Side-chain edits in a minibinder for Rickettsia prowazekii single-stranded DNA-binding protein

Target, the protein's SSB domain: LNKVILIGNVGRDPEIRTTGEGKKIINLSLATTETWKDRITSERKERTEWHRVVIFSEGLVSIVERYVTKGSKLYIEGSLQTRKWNDNSGQEKYTTEVVLQNFNSQL

Starting binder, 88 residues: SSERERAIERAVDRAVRAWLESRRRGSSVPVATAAAEALEAIVGDPFIILMPGISEYTPDQVRRKLRRILRLIAAEADRERAARRHHQ

In silico complex, binder last:
């Protein structure tokens, strides 16, 4: 099972890209914030994690184009995908993304 | 609370009704938009729900899924509200 659920805020206006096949893809950045109380000091602590979100589903792309801007509150469901790439020095790098895609062939 | 659960049920019913109505007309109002409007009444802020494949669901599956989603969003809104009190 590969399922991710995130609830958070959009960090910047979504980026729209078009593939060589003419399909629109959305890239966006989503912030999730956890808070807790330190058991020893009683201080409130916060941690914010930033997530790369990629949207391939045409129906969702149109929703994002119409309704989603910086600061928008989102609930998303997607899956983790890690892609490999080489930087300018030839070093291998890995980027993990939350991908929103219709996976009819998966189940 | 039972008041919150009743509000969630009303929001689910409203969202599913709007979604089914749009499908009968052949329009493409996604359940995400209808659910976002219903959610604002519960949490005080609009949320946008993005999940692939919702159009493949039966009405019962949509109801169950939205119920779970709305509970998660309500819990997150509670956590966010508590955090704001500490910053104000």
């Amino acid at each position: 099972l590969n399922k991710v659920i995130l609830i958070g805020n959009v960090g910047r206006d979504p980026e729209i890209r078009t593939t060589g096949e003419g399909k629109k893809i959305i890239n966006l950045s989503l912030a999730t914030t956890e808070t807790w109380k330190d058991r020893i000091t009683s201080e409130r602590k916060e941690r914010t994690e930033w997530h790369r979100v990629v949207i391939f589903s045409e129906g969702l792309v149109s929703i994002v184009e119409r309704y989603v801007t910086k600061g928008s509150k989102l609930y998303i469901e997607g899956s983790l995908q890690t892609r490999k790439w080489n930087d300018n020095s030839g070093q291998e790098k890995y980027t993990t993304e939350v991908v929103l895609q219709n996976f009819n062939s998966q189940l | 609370s039972s008041e919150r659960e009743r509000a969630i049920e009303r929001a689910v019913d409203r969202a599913v009704r709007a979604w089914l109505e749009s499908r009968r007309r052949g329009s493409s109002v996604p359940v995400a938009t209808a659910a976002a409007e219903a959610l604002e009444a519960i949490v005080g802020d609009p949320f946008i729900i993005l999940m692939p494949g919702i159009s493949e669901y039966t009405p019962d599956q949509v109801r169950r899924k939205l119920r779970r989603i709305l509970r998660l969003i309500a819990a997150e809104a509670d956590r966010e509200r508590a955090a704001r009190r500490h910053h104000q």

At the site, a short binder strand, Ile48 to Leu50, forms backbone hydrogen bonds with target Lys73, Tyr75 and Glu77. Binder Leu50 sits in a hydrophobic pocket made by target Leu60, Ile63, Val64 and Ile76. The binder's second helix meets target Ile63 and Tyr67, while its third lies across target Ile7, Lys73 and Tyr75.

All structures and binding effects here are computed, not measured, and may be mistaken. Each step edits the parent sequence, meaning the best binder so far.

1. Does p.Pro46Tyr/p.Leu50Phe/p.Pro52Thr make the binder–target association less stable? Prediction: yes, less stable. Binder Tyr46 gains target Tyr67, and Phe50 extends to target Ile55, Val68 and Leu74. In the following loop, however, Thr52 only grazes target Leu100 and Gln101, where proline rests firmly, and binder Gly53 loses its hydrogen bond to target Asn102. The edits arrive together, so their shares of the loss are unclear.

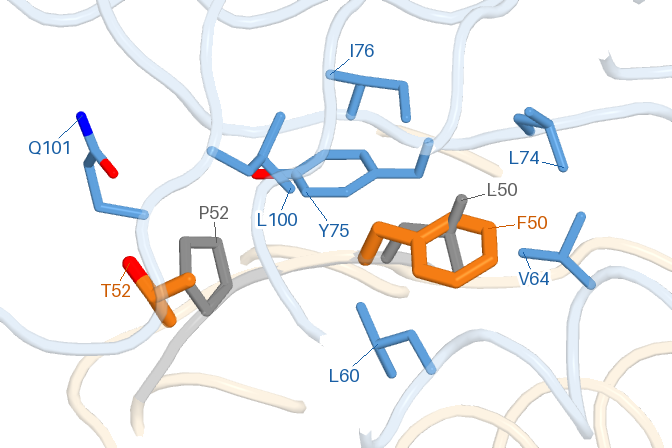
Edits p.Leu50Phe/p.Pro52Thr, with old side chains in gray, new ones in orange, and target residues including Leu60, Ile76 and Leu100 in blue. Throughout, dashed lines are the polar contacts of just the one model drawn; the text goes by what most predictions agree on, which may be fewer bonds.

2. With p.Phe47Tyr, does the binder become less sticky toward the target? Prediction: no, stickier, and the edit is carried forward. Either ring, in the loop just before the binder strand, lies against target Ile7 and Lys73. A hydroxyl may suit this partly polar spot, but the unchanged contacts do not explain the gain.

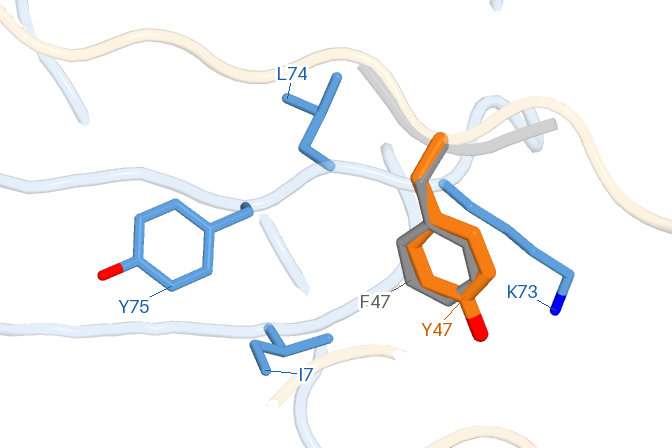
Edit p.Phe47Tyr with target Ile7, Lys73, Leu74 and Tyr75.

3. Does p.Leu50Phe show enhanced affinity over the parent sequence? Prediction: no, diminished. The strand keeps its backbone pairing, and the ring reaches target Val68, Leu74 and Leu100 while leaving Ile63. Around it, binder Ile48, Met51 and Pro52 lose target Val68, Glu77 and Leu60, respectively. The extra bulk probably unsettles its neighbors.

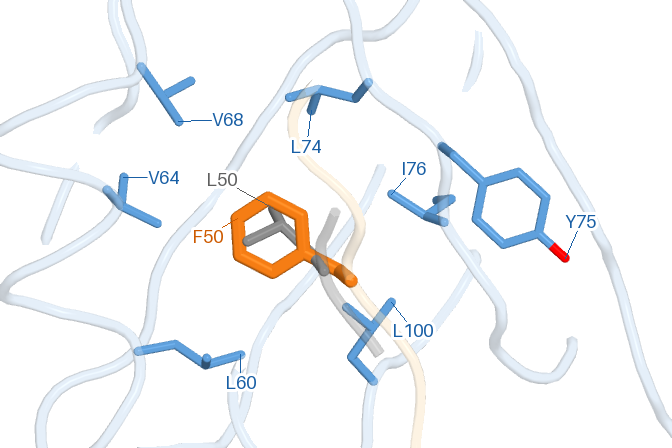
Edit p.Leu50Phe among target residues including Leu60, Val68 and Leu100.

4. Would discarding p.Ser28Leu/p.Val29Asp/p.Ile69Val mean missing a better binder? Prediction: no, binding declines sharply. In the parent sequence, Ser28 and Val29 on the second helix touch target Ile63 and skim Arg66 and Tyr67, respectively, while binder Ile69 on the third leans on target Tyr75. The variant cannot be placed reliably on the target, so its contacts offer no explanation.

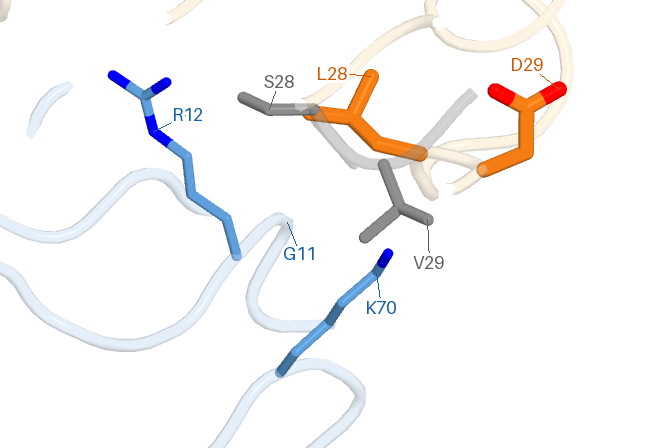
Edits p.Ser28Leu/p.Val29Asp, with the old binder overlaid on the new pose and target Gly11, Arg12 and Lys70 drawn.

5. Up, down or flat: binding after p.Asp45Glu? Prediction: flat. This binder loop residue keeps its negative charge and its contact with target Lys73, so the added length seems to matter little. New contacts elsewhere, including binder Ala32 with target Tyr67, bring no clear benefit, and Asp45 stays.

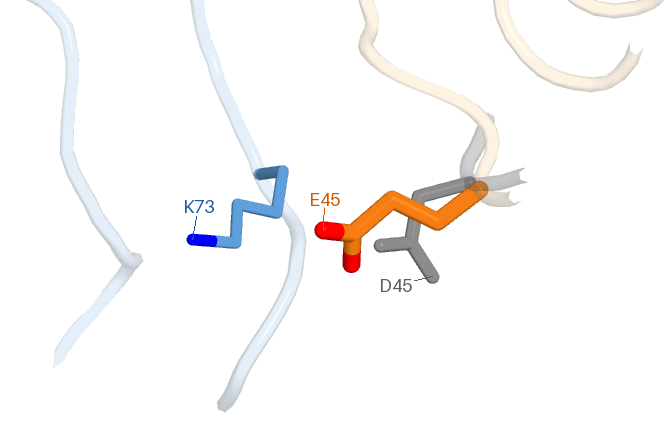
Edit p.Asp45Glu beside target Lys73.

6. Does p.His86Arg make the association less stable? Prediction: no, stability is about the same. Near the end of the binder's third helix, histidine hydrogen-bonds to target Arg44, whereas arginine brings a like charge close to target Lys37 and Arg44. Solvent may soften that repulsion, or new hydrogen bonds elsewhere may offset it.

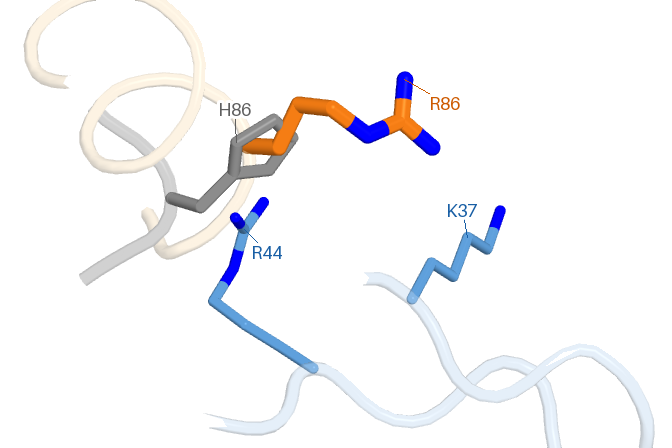
Edit p.His86Arg with target Lys37 and Arg44.

7. Is the binder less sticky with p.His86Asp? Prediction: no, about equally sticky. An acid could in principle attract target Arg44, but the short aspartate finds no lasting partner. Histidine's contact with Arg44 therefore looks dispensable, although a new backbone hydrogen bond from binder Ala83 to that residue may compensate.

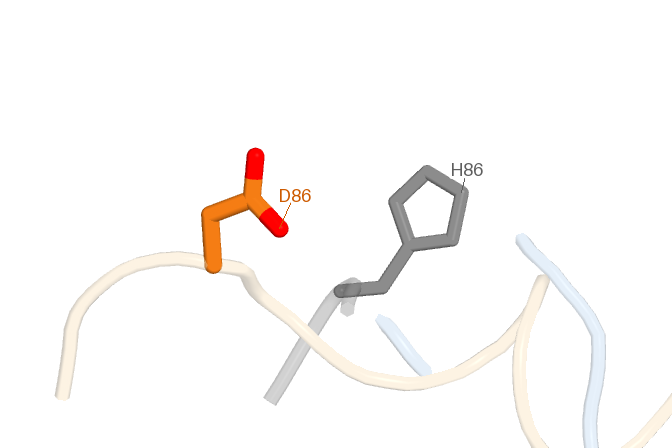
Edit p.His86Asp, with the old binder overlaid on the new pose and no target residue near enough to draw.

8. Does p.Ser28Leu enhance affinity over the parent sequence? Prediction: yes, and the edit is kept. Serine on the binder's second helix touches only target Ile63, while leucine covers Gly59 and Leu60 too, plausibly burying more of this nonpolar helical surface. Binder Val29 also gains target Ile63, and binder Ala83 gains target Thr35. Leu28 alone thus cannot account for the decline in step 4.

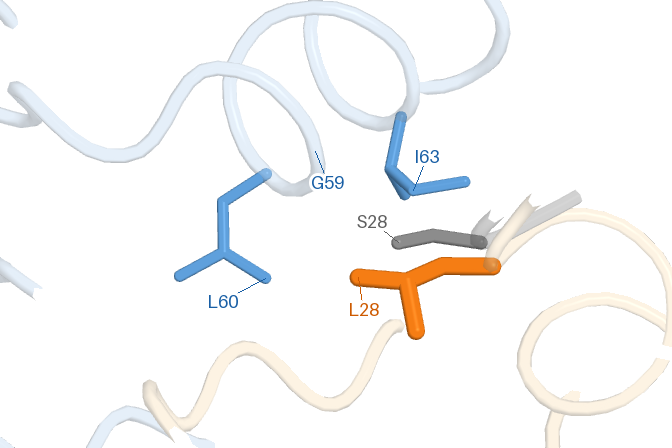
Edit p.Ser28Leu with target Gly59, Leu60 and Ile63.

9. Would dropping p.Val29Asp/p.Ser55Glu/p.Leu70Phe mean missing a better binder? Prediction: yes, it binds slightly better, and all three edits join the parent sequence. Binder Val29 rests against target Ile63 and Arg66; aspartate instead forms a salt bridge with Arg66 and a hydrogen bond with target Tyr67. Binder Thr33 trades its own hydrogen bond to Tyr67 for simple contact. Glu55, in a binder loop, only brushes target Asn102, and Phe70 on the third helix has no persistent target partner. Asp29 is the likeliest contributor, but no variant isolates it.

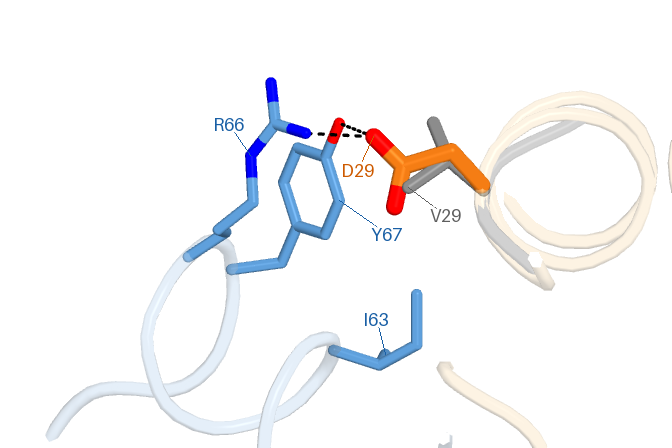
Edit p.Val29Asp with target Ile63, Arg66 and Tyr67.

10. Up, down or flat: binding after p.Pro52Ala/p.Tyr57Asn/p.Ile73Leu? Prediction: down. Binder Ala52 and Leu50 both lose target Leu60. On the third helix, Leu73 keeps target Tyr75 and adds Ile7, which binder Tyr47 gives up. Binder loop position 57 makes no regular contact either way. Disturbed hydrophobic packing may outweigh the new salt bridges to target Lys73 and Glu77, though no single edit can be blamed.

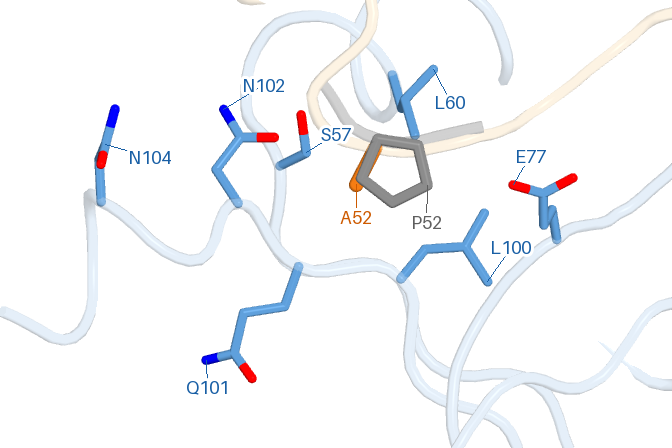
Edit p.Pro52Ala with target residues including Leu60, Leu100 and Gln101.

11. Does p.His86Glu destabilize the association? Prediction: no, stability is about the same. Glutamate lies against target Arg44, as histidine does, but forms no salt bridge. Opposite charges seem to earn little from proximity alone at this end of the helix.

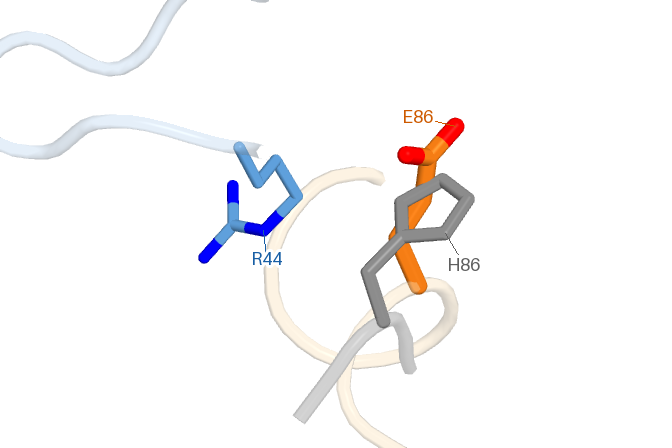
Edit p.His86Glu beside target Arg44.

12. With p.Thr33Met/p.Leu50Phe/p.His87Ser, does the binder become less sticky? Prediction: yes, far less sticky. Met33 on the second helix retains target Tyr67, and Ser87 near the binder's end gives up only a faint touch on target Glu46. Binder Phe50 spreads to target Val68 and Leu100, while binder Ile48 loses target Val68 and Leu74. This resembles the crowding inferred in step 3, though the other edits may add to the damage.

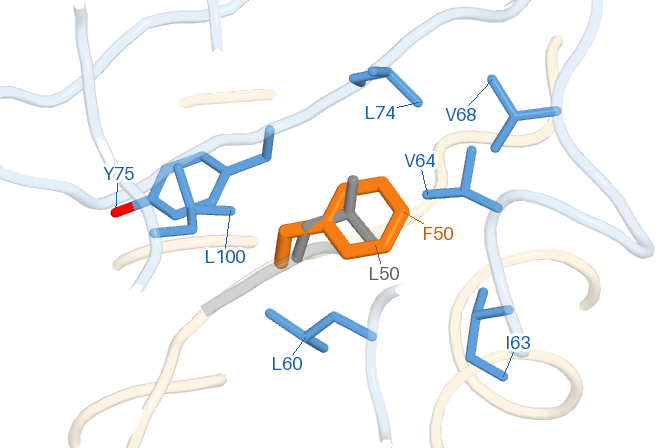
Edit p.Leu50Phe with target residues including Ile63, Val68 and Leu74.

13. Does p.Asp29Phe/p.Leu50Phe/p.Ala83Tyr show enhanced affinity over the parent sequence? Prediction: no, greatly diminished. Binder Phe29 lies along target Ile63, Arg66 and Tyr67 but cannot supply aspartate's salt bridge or hydrogen bond. Phe50 again puts a ring in the pocket, and binder Leu28 loses target Gly59, Leu60 and Ile63. Tyr83 on the third helix adds a hydrogen bond to target Glu46, apparently too little to compensate.

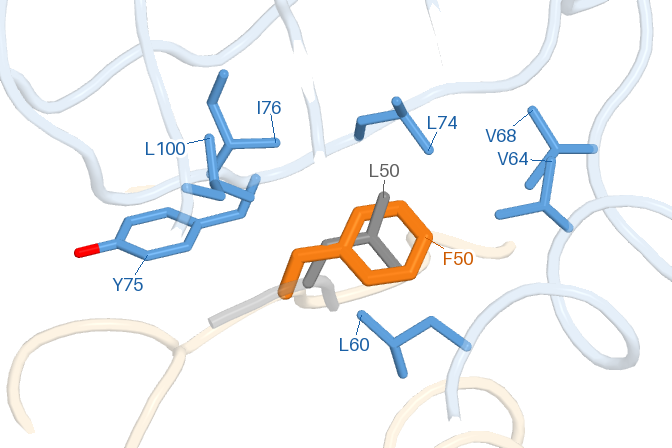
Edit p.Leu50Phe with target residues including Leu60, Val64 and Ile76.

14. Would passing over p.His86Arg in the current parent sequence mean missing a better binder? Prediction: no, it binds about the same. Arginine keeps histidine's contact with target Arg44 despite their like charges. The position appears indifferent to charge, and His86 stays.

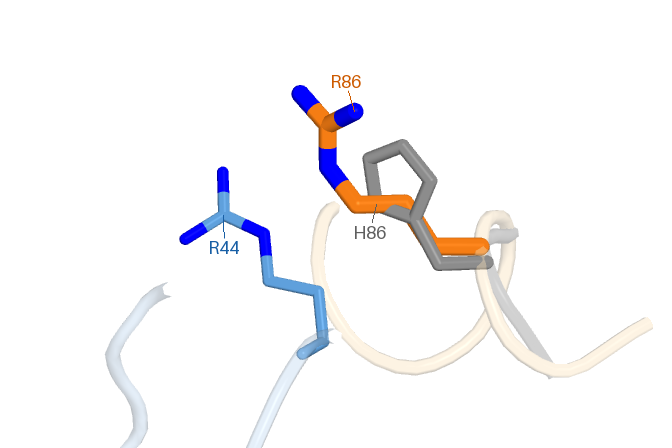
Edit p.His86Arg beside target Arg44.

15. Up, down or flat: binding after p.Pro52Ala alone? Prediction: flat. Alanine keeps target Gln101 and exchanges Leu60 and Leu100 for Asn102. Neighboring binder residues also shed contacts, including that of Leu50 with target Leu60, at no clear cost. The decline in step 10 therefore probably depends on the other edits or on the combination.

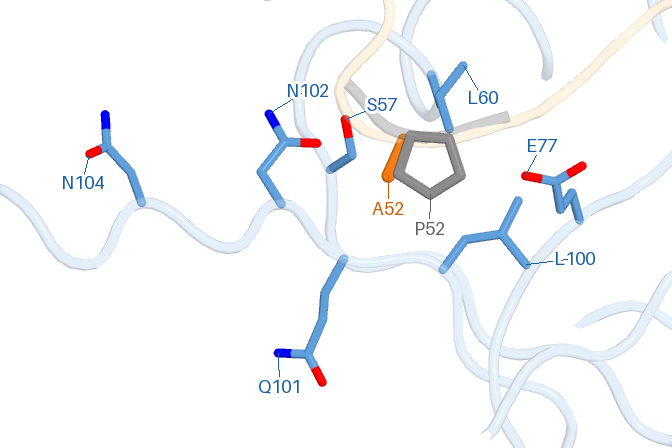
Edit p.Pro52Ala with target residues including Leu60, Gln101 and Asn102.

16. Does p.Asp29Val/p.Leu50Trp/p.Lys65Asn make the association less stable? Prediction: yes, far less stable. Binder Val29 forfeits the polar bonds to target Arg66 and Tyr67. Asn65 on the third helix escapes the like charge of target Lys3 but loses the salt bridge to target Glu77. Bulky Trp50 leaves target Ile63 and reaches as far as the target's Leu28 and Ile55. Crowding and lost charge pairs may both contribute.

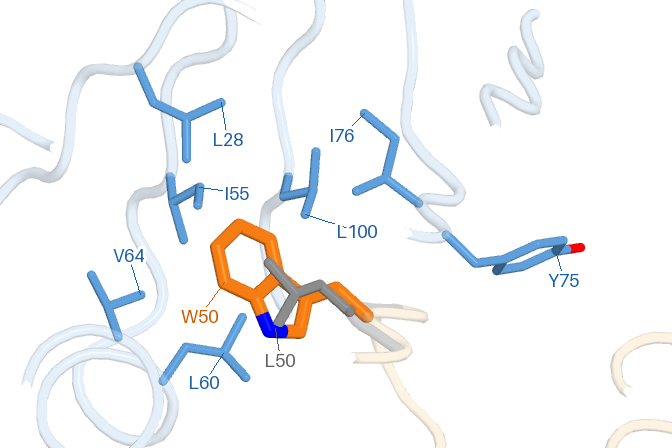
Edit p.Leu50Trp with target residues including Leu28, Ile55 and Leu100.

The best design overall comes from step 9 and is predicted to bind far better than the start. It carries p.Ser28Leu/p.Val29Asp/p.Phe47Tyr/p.Ser55Glu/p.Leu70Phe.

Final binder: SSERERAIERAVDRAVRAWLESRRRGSLDPVATAAAEALEAIVGDPYIILMPGIEEYTPDQVRRKLRRIFRLIAAEADRERAARRHHQ

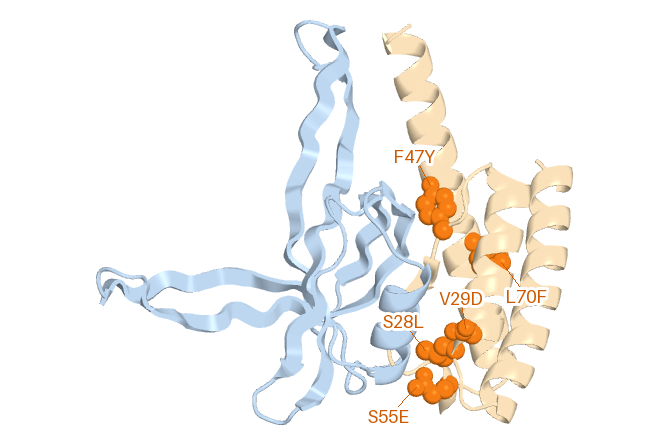
The whole final complex, with the target pale blue, the binder pale orange, and side chains that differ from the start as orange spheres.

The predictions favor a binder whose strand pairs with target Lys73 to Glu77, with Ile48 and Leu50 supplying aliphatic side chains. Beside that strand, they favor tyrosine at binder position 47, against target Ile7 and Lys73, and leucine at position 28, over target Gly59, Leu60 and Ile63. Single edits support both choices. Aspartate at position 29, facing target Arg66 and Tyr67, has more tentative support.

On the binder's third helix, the best model retains hydrophobic Ile69 and Ile73 against target Tyr75, and salt bridges from Lys65 and Glu80 to target Glu77 and Lys73, though none is tested alone. Binder position 86 tolerates either charge, 45 either acid, and 52 alanine. The main thing to avoid is an aromatic side chain at position 50: it touches more of the target, yet every variant carrying one is predicted to bind less well.